# Substitutions in a minibinder designed against an XRE family regulator

The target is an XRE family transcriptional regulator from Microbacterium, possibly a single domain of the protein.

Target sequence: MILVRQEIGDVLRGFRQQKGQTLRQVASKASVALGYLSEVERGQKEASSEILASVAEALDVPISTIYRTVGDRIAVLEGLDVPSFPDVVPDDLIAEVGPELSYR

Starting binder sequence: SPEAENRAGAWLEVAMDDIEHGAPPGPAISLVRPELAASLRRAGVPEDEVSRLLDEFERRAAERLAQ

In silico complex, binder last:
Amino acid sequence: MILVRQEIGDVLRGFRQQKGQTLRQVASKASVALGYLSEVERGQKEASSEILASVAEALDVPISTIYRTVGDRIAVLEGLDVPSFPDVVPDDLIAEVGPELSYR
Amino acid sequence: SPEAENRAGAWLEVAMDDIEHGAPPGPAISLVRPELAASLRRAGVPEDEVSRLLDEFERRAAERLAQ
């Protein structure tokens, strides 16, 4: 069974750890109760829309990025296709290494 | 109660998170001690065991750092 609050908690923890911040630091920045934030990351409490927005702002992560990341994780668990590439090919992939020219 | 057990785990995680970011185990446990102790009591832990469990948490955290 997929528990959405667990996935949300895991995603928030992932971004917080990527940013090198403690639970204490994020809770302070977001003005959320420290024990509550810990419960949210552990999937033991559902984050309200207001709490999620405050935490996202404290982490300097767009709320759309959080929801997309949660959605992508859930889609994988459901066995659905998840887009792996943007529509735009970076110029540096076109100009691969090799010859005297800058293009392949 | 499950709520009290969840709350105790949440406070322990706060301390462990501080330790993983460089806080010494004694001070880290001390900072959460009132809330952690309260949560343990609500979960049904006898008063004479609360202090013992807190000392055990600190000891195990120190062992992790000694690796």

All structures and binding outcomes described here are computational predictions, and none comes from measurement.

## Mutant 1

Three substitutions enter the binder's first helix: N to Q at position 6, E to M at position 13 and D to L at position 18. In the parent sequence, N6 rests against target Q44, E13 forms a salt bridge with target R13 and lies along R42, and D18 pairs with target R24.

The mutant ranks far worse and cannot be placed reliably on the target. Removing acids that face arginines is a plausible cause, although the individual effects cannot be separated.

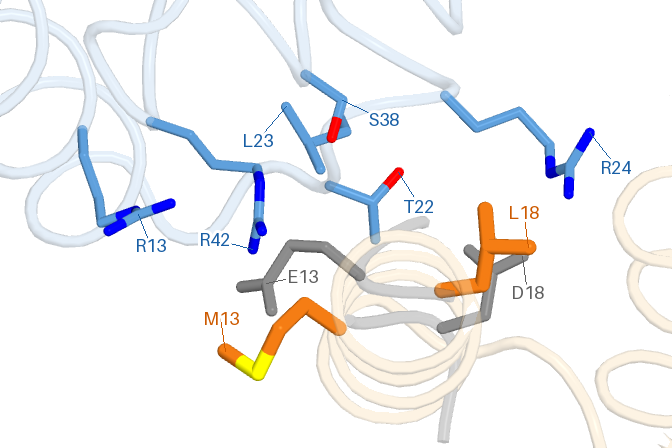
E to M at position 13 and D to L at position 18, overlaid on the parent pose near target R13, R24 and R42, with old side chains gray, new ones orange and target residues blue. Each close-up shows one of several predicted models, with close polar atoms joined by dashes; the text follows the consensus of the predictions, so the two can differ.

## Mutant 2

The substitution is D to W at position 17. Binder D17 forms a salt bridge with target R16, contacts T22 and L23, and hydrogen-bonds to the L23 backbone.

The modelled interface deteriorates sharply, leaving no dependable binding geometry. A bulky, neutral indole probably cannot replace a small carboxylate that satisfies both an arginine and the backbone.

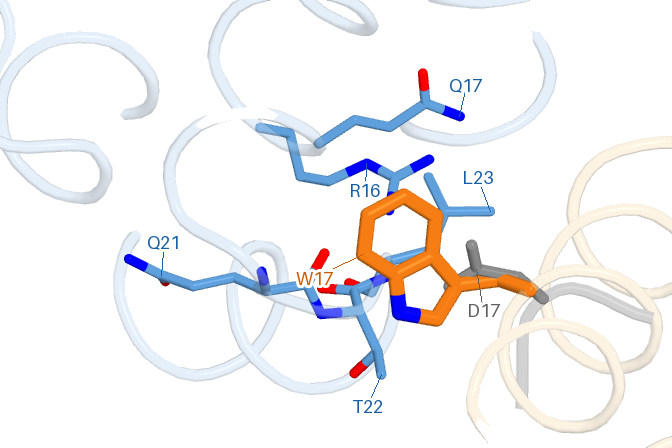
D to W at position 17, overlaid on the parent pose beside target R16, T22 and L23.

## Mutant 3

This mutant combines D to M at position 17, H to Y at position 21 and L to V at position 31. Binder D17 engages target R16, T22 and L23, while H21 leans on target T22. L31, in the second helix, only grazes target R24.

It comes out far behind in the prediction, with its placement uncertain. Loss of the D17 carboxylate may again be responsible, but the other substitutions could contribute.

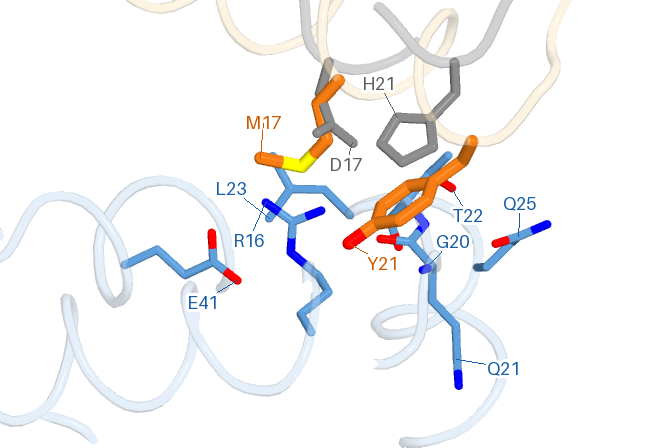
H to Y at position 21 and D to M at position 17, overlaid on the parent pose near target R16, T22 and L23.

## Mutant 4

V to F at position 14 enlarges a first-helix side chain that sits against target L34.

The modelled interaction gets much weaker, and no reliable pose emerges. Phenylalanine preserves the hydrophobic character, so its size or shape is the likelier problem.

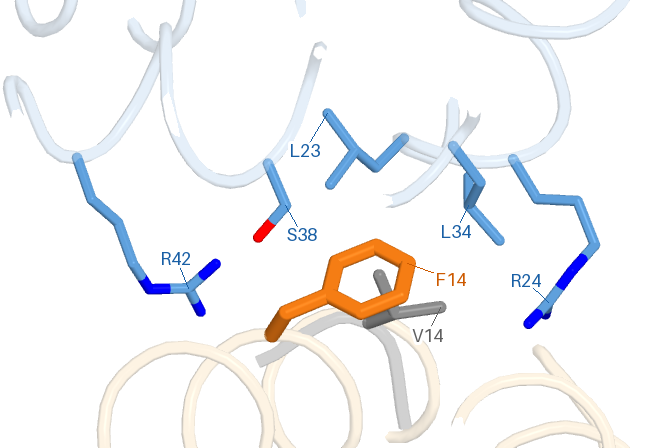
V to F at position 14, with target L23, L34 and S38.

## Mutant 5

The binder receives A to Q at position 10. A10 lies against target S38 and E39 and makes a backbone hydrogen bond to S38.

This mutant ranks far below the parent sequence and lacks a well-defined docking position. The helix approaches the target closely here, which probably leaves little room beyond a methyl group.

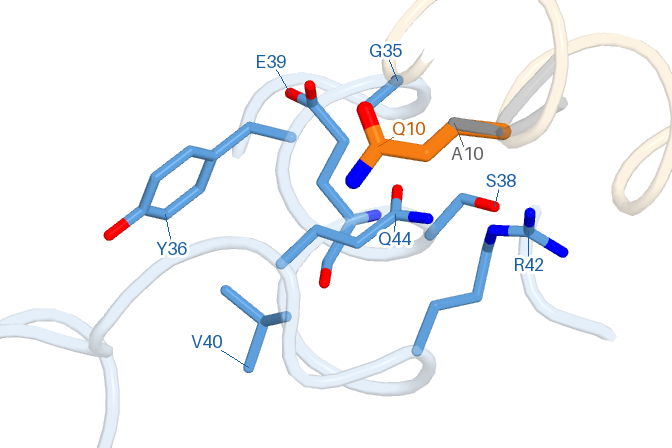
A to Q at position 10, overlaid on the parent pose near target S38 and E39.

## Mutant 6

The substitutions are W to M at position 11, D to M at position 18 and L to E at position 31. Binder W11 covers target L34 and G35, D18 pairs with target R24, and L31 brushes that same arginine.

The prediction puts the mutant far behind, without a trustworthy complex. Losing the aromatic ring or the acid at position 18 could each matter, and the new glutamate evidently does not compensate.

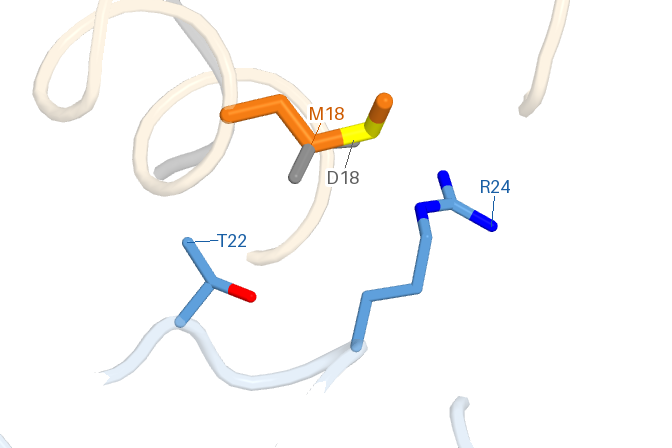
D to M at position 18, overlaid on the parent pose beside target T22 and R24.

## Mutant 7

V to E at position 14 puts a charge where the binder's valine meets target L34.

The modelled interface deteriorates severely, and the binder's location becomes uncertain. Burying a carboxylate against leucine is likely costly. Together with mutant 4, this suggests a preference for a compact nonpolar side chain.

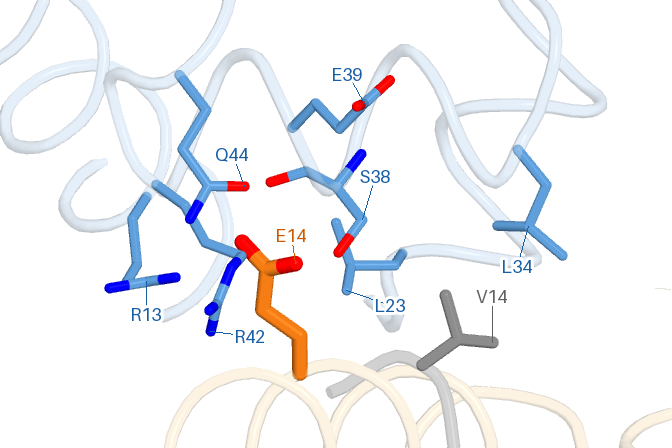
V to E at position 14, overlaid on the parent pose near target L23, L34 and S38.

## Mutant 8

The first helix takes A to V at position 10, E to R at position 13 and D to E at position 17. Binder A10 adjoins target S38 and E39, E13 meets target R13 and R42, and D17 engages target R16, T22 and L23.

The result ranks much worse, with no dependable pose. Valine may crowd the interface, the new arginine faces like charges, and glutamate may overreach the site that aspartate fits. None of these effects is isolated.

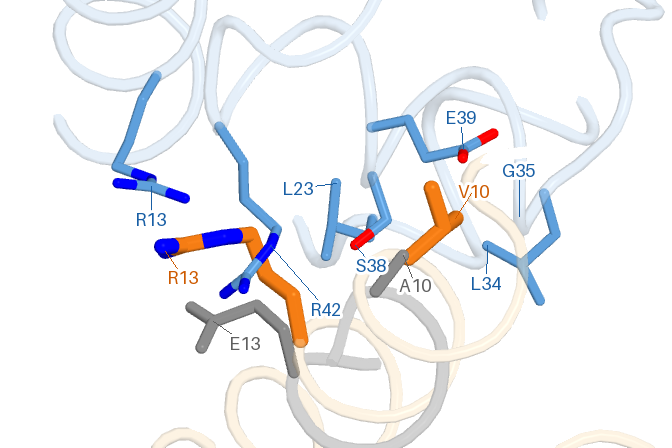
E to R at position 13 and A to V at position 10, overlaid on the parent pose near target R13, S38, E39 and R42.

## Mutant 9

L to I at position 31 moves the branch point of a second-helix residue that makes only glancing contact with target R24.

The modelled interaction gets far weaker, and the complex is no longer predicted with confidence. The contacts do not explain so large an effect.

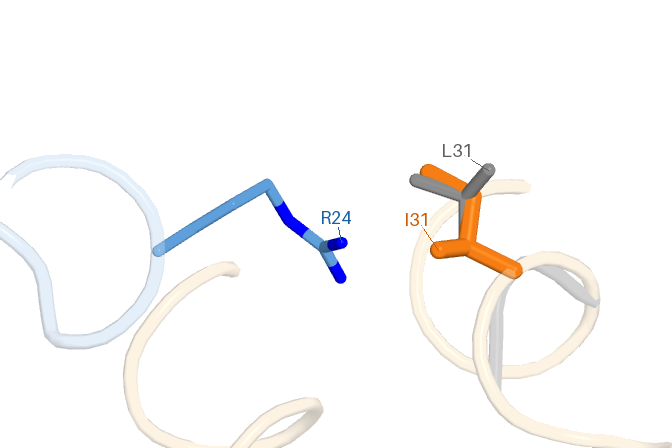
L to I at position 31, overlaid on the parent pose beside target R24.

## Mutant 10

This mutant carries N to A at position 6, R to Y at position 7 and W to Q at position 11. Binder N6 touches target Q44, R7 lies over target G35 and forms a salt bridge with E39, and W11 covers target L34 and G35.

It falls far behind in the prediction and finds no reliable placement. Replacing the aromatic surface at position 11 with a polar side chain is one possible cause among the three changes.

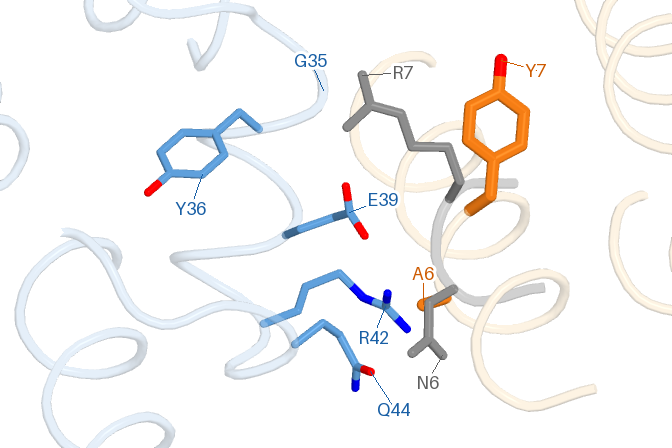
R to Y at position 7 and N to A at position 6, with target G35, E39 and Q44.

## Mutant 11

E to L at position 13 removes the binder carboxylate that pairs with target R13, on a side chain that also lies along target R42.

The mutant ranks far worse, and its pose is uncertain. Leucine probably suits these arginines less well than an acid does, which may also account for part of the outcome in mutant 1.

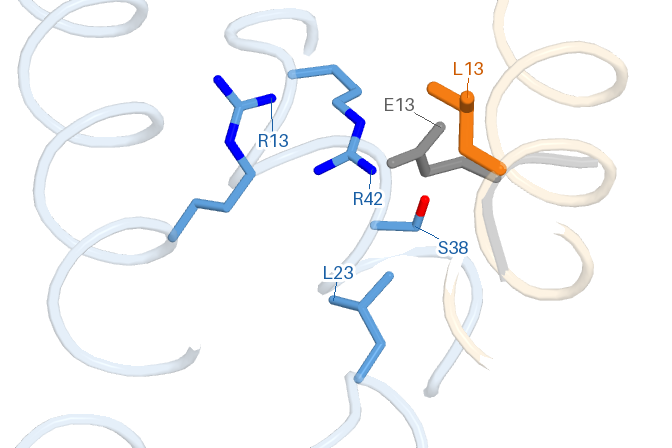
E to L at position 13, with target R13, S38 and R42.

## Mutant 12

D to E at position 18 adds a methylene to the binder residue that forms a salt bridge with target R24.

The modelled interface improves. E18 keeps the salt bridge, binder E35 in the second helix now also pairs with R24, and binder H21 gains contact with target Q21. Meanwhile, binder R7 and E13 lose their salt bridges to target E39 and R13, and binder D17 loses contact with target T22. The longer side chain may let the binder settle so that both helices engage R24. This mutant becomes the parent sequence.

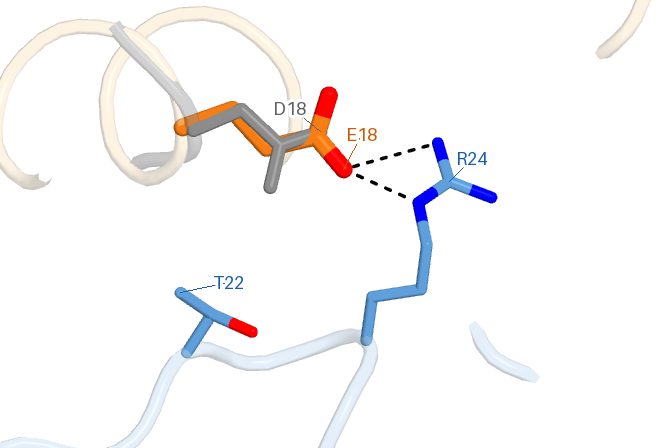
D to E at position 18, with target T22 and R24.

## Mutant 13

The new parent sequence receives N to Q at position 6, A to Y at position 10 and E to T at position 13. Binder N6 contacts target Q44, A10 sits against target S38 and E39, and E13 lies along target R42.

The modelled interaction gets much weaker, with no credible docking geometry. Crowding by tyrosine would be consistent with mutant 5, although the other substitutions may share responsibility.

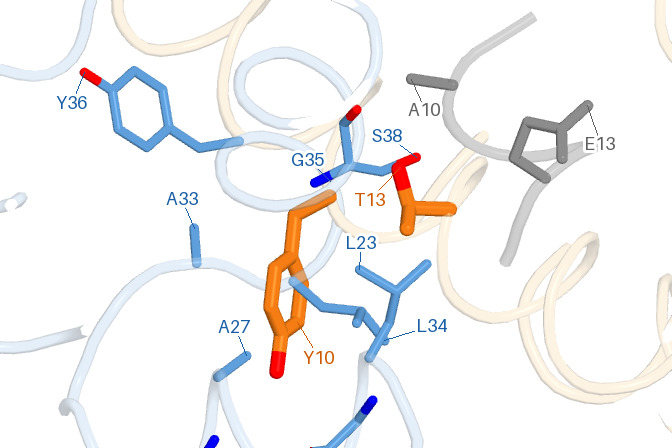
A to Y at position 10 and E to T at position 13, overlaid on the parent pose near target L34, G35 and S38.

## Mutant 14

The substitutions are E to K at position 18, L to D at position 31 and E to L at position 35. Binder E18 and E35 both pair with target R24, whereas L31 has no persistent contact with the target.

The mutant comes out far behind and cannot be positioned with confidence. The likely reason is that R24 loses its acidic partners and faces a lysine instead, though the effect of D31 is unresolved.

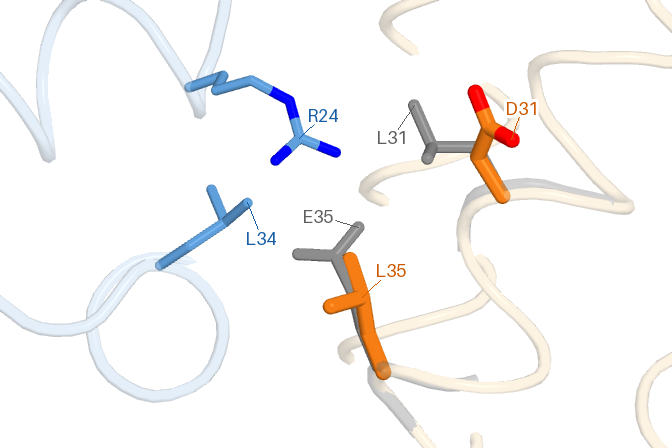
E to L at position 35 and L to D at position 31, overlaid on the parent pose near target R24 and L34.

## Mutant 15

L to Q at position 31 makes a second-helix side chain polar. The leucine has no lasting contact with the target.

This mutant ranks much worse. Q31 also stays clear of the target, but the pose shifts, separating binder E13 from target R42 and breaking the salt bridge between binder E35 and target R24. The effect appears indirect, perhaps through the packing of the binder's own helices.

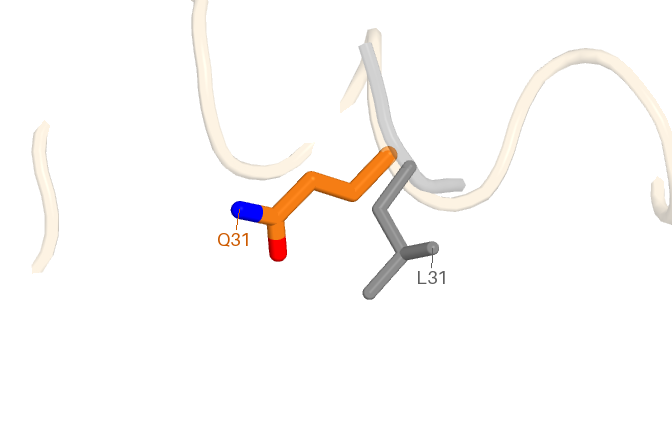
L to Q at position 31, with the parent binder overlaid on the new pose and no target residue near enough to draw.

## Mutant 16

W to F at position 11 shrinks the binder's aromatic side chain over target L34 and G35.

The modelled interface deteriorates greatly, and no dependable pose remains. In this sequence background, the smaller ring may cover too little of the target's surface.

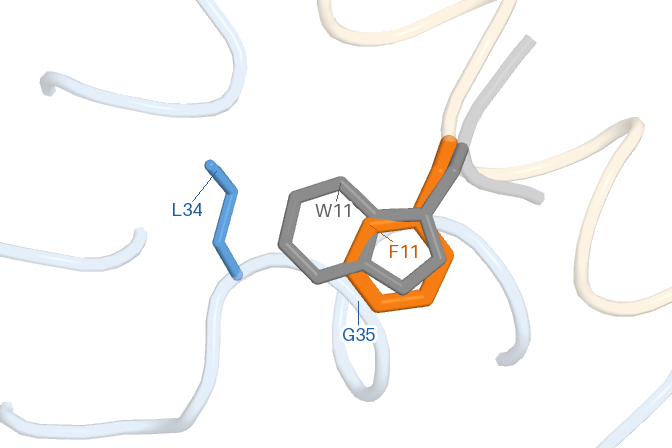
W to F at position 11, with target L34 and G35.

## Mutant 17

This mutant combines R to I at position 7, W to F at position 11 and L to Q at position 31. In the parent sequence, R7 only skims target E39, W11 covers target L34 and G35, and L31 has no stable target contact.

It comes out ahead in the prediction and becomes the parent sequence. I7 grazes target E39, F11 rests on target G35 but no longer on L34, and Q31 lightly touches target R24. Binder N6 gains a hydrogen bond to target Q44, and binder D17 regains contact with target T22.

F11 and Q31 each rank far worse alone, so their effects depend on context. The three side chains may together adjust how the binder sits, but I7 is never tested alone and the gain cannot be assigned to any one substitution.

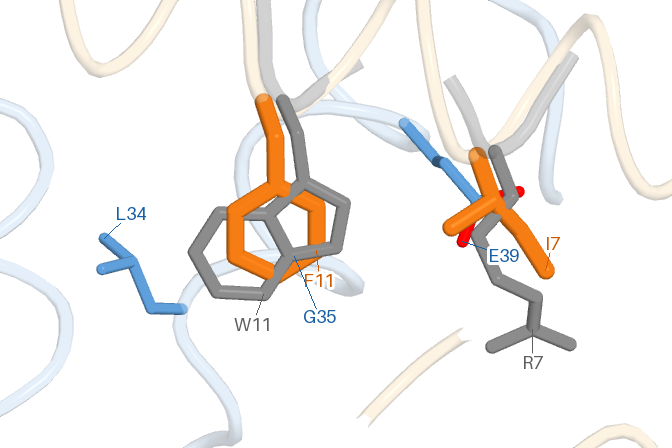
W to F at position 11 and R to I at position 7, with target L34, G35 and E39.

## Final design and the target's preferences

Mutant 17 is the best design overall. It ranks far better than the starting binder, and its interface is predicted with confidence. It carries R to I at position 7, W to F at position 11, D to E at position 18 and L to Q at position 31.

Final binder sequence: SPEAENIAGAFLEVAMDEIEHGAPPGPAISQVRPELAASLRRAGVPEDEVSRLLDEFERRAAERLAQ

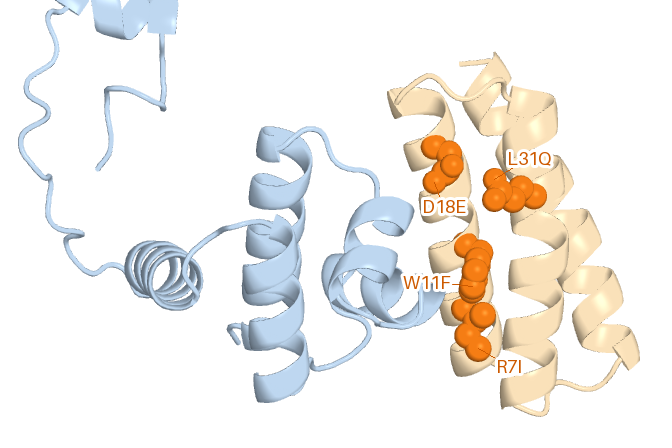
The final complex, with the target pale blue, the binder pale orange and side chains that differ from the start shown as orange spheres.

The predictions favor a first helix that presents compact or aromatic side chains to the target's L34 to E39 stretch. Binder position 10 suits alanine, close against target S38 and E39, and position 14 suits valine against target L34. Position 11 suits an aromatic ring over target G35, with phenylalanine favored only alongside I7 and Q31.

They also favor acids facing the target's arginines: binder E13 along R42, D17 at R16 and the L23 backbone, and E18 and E35 at R24. At position 18, glutamate is preferred to aspartate. Toward the ends of the helix, binder N6 hydrogen-bonds to target Q44 and binder H21 rests against target Q21 and T22, although neither is varied alone.

The predictions disfavor larger side chains at positions 10, 14 and 17, a charge at position 14, and neutral or basic replacements for the interface acids. Position 31 also calls for care, since changing it alone can disrupt the modelled complex despite its minimal contact with the target.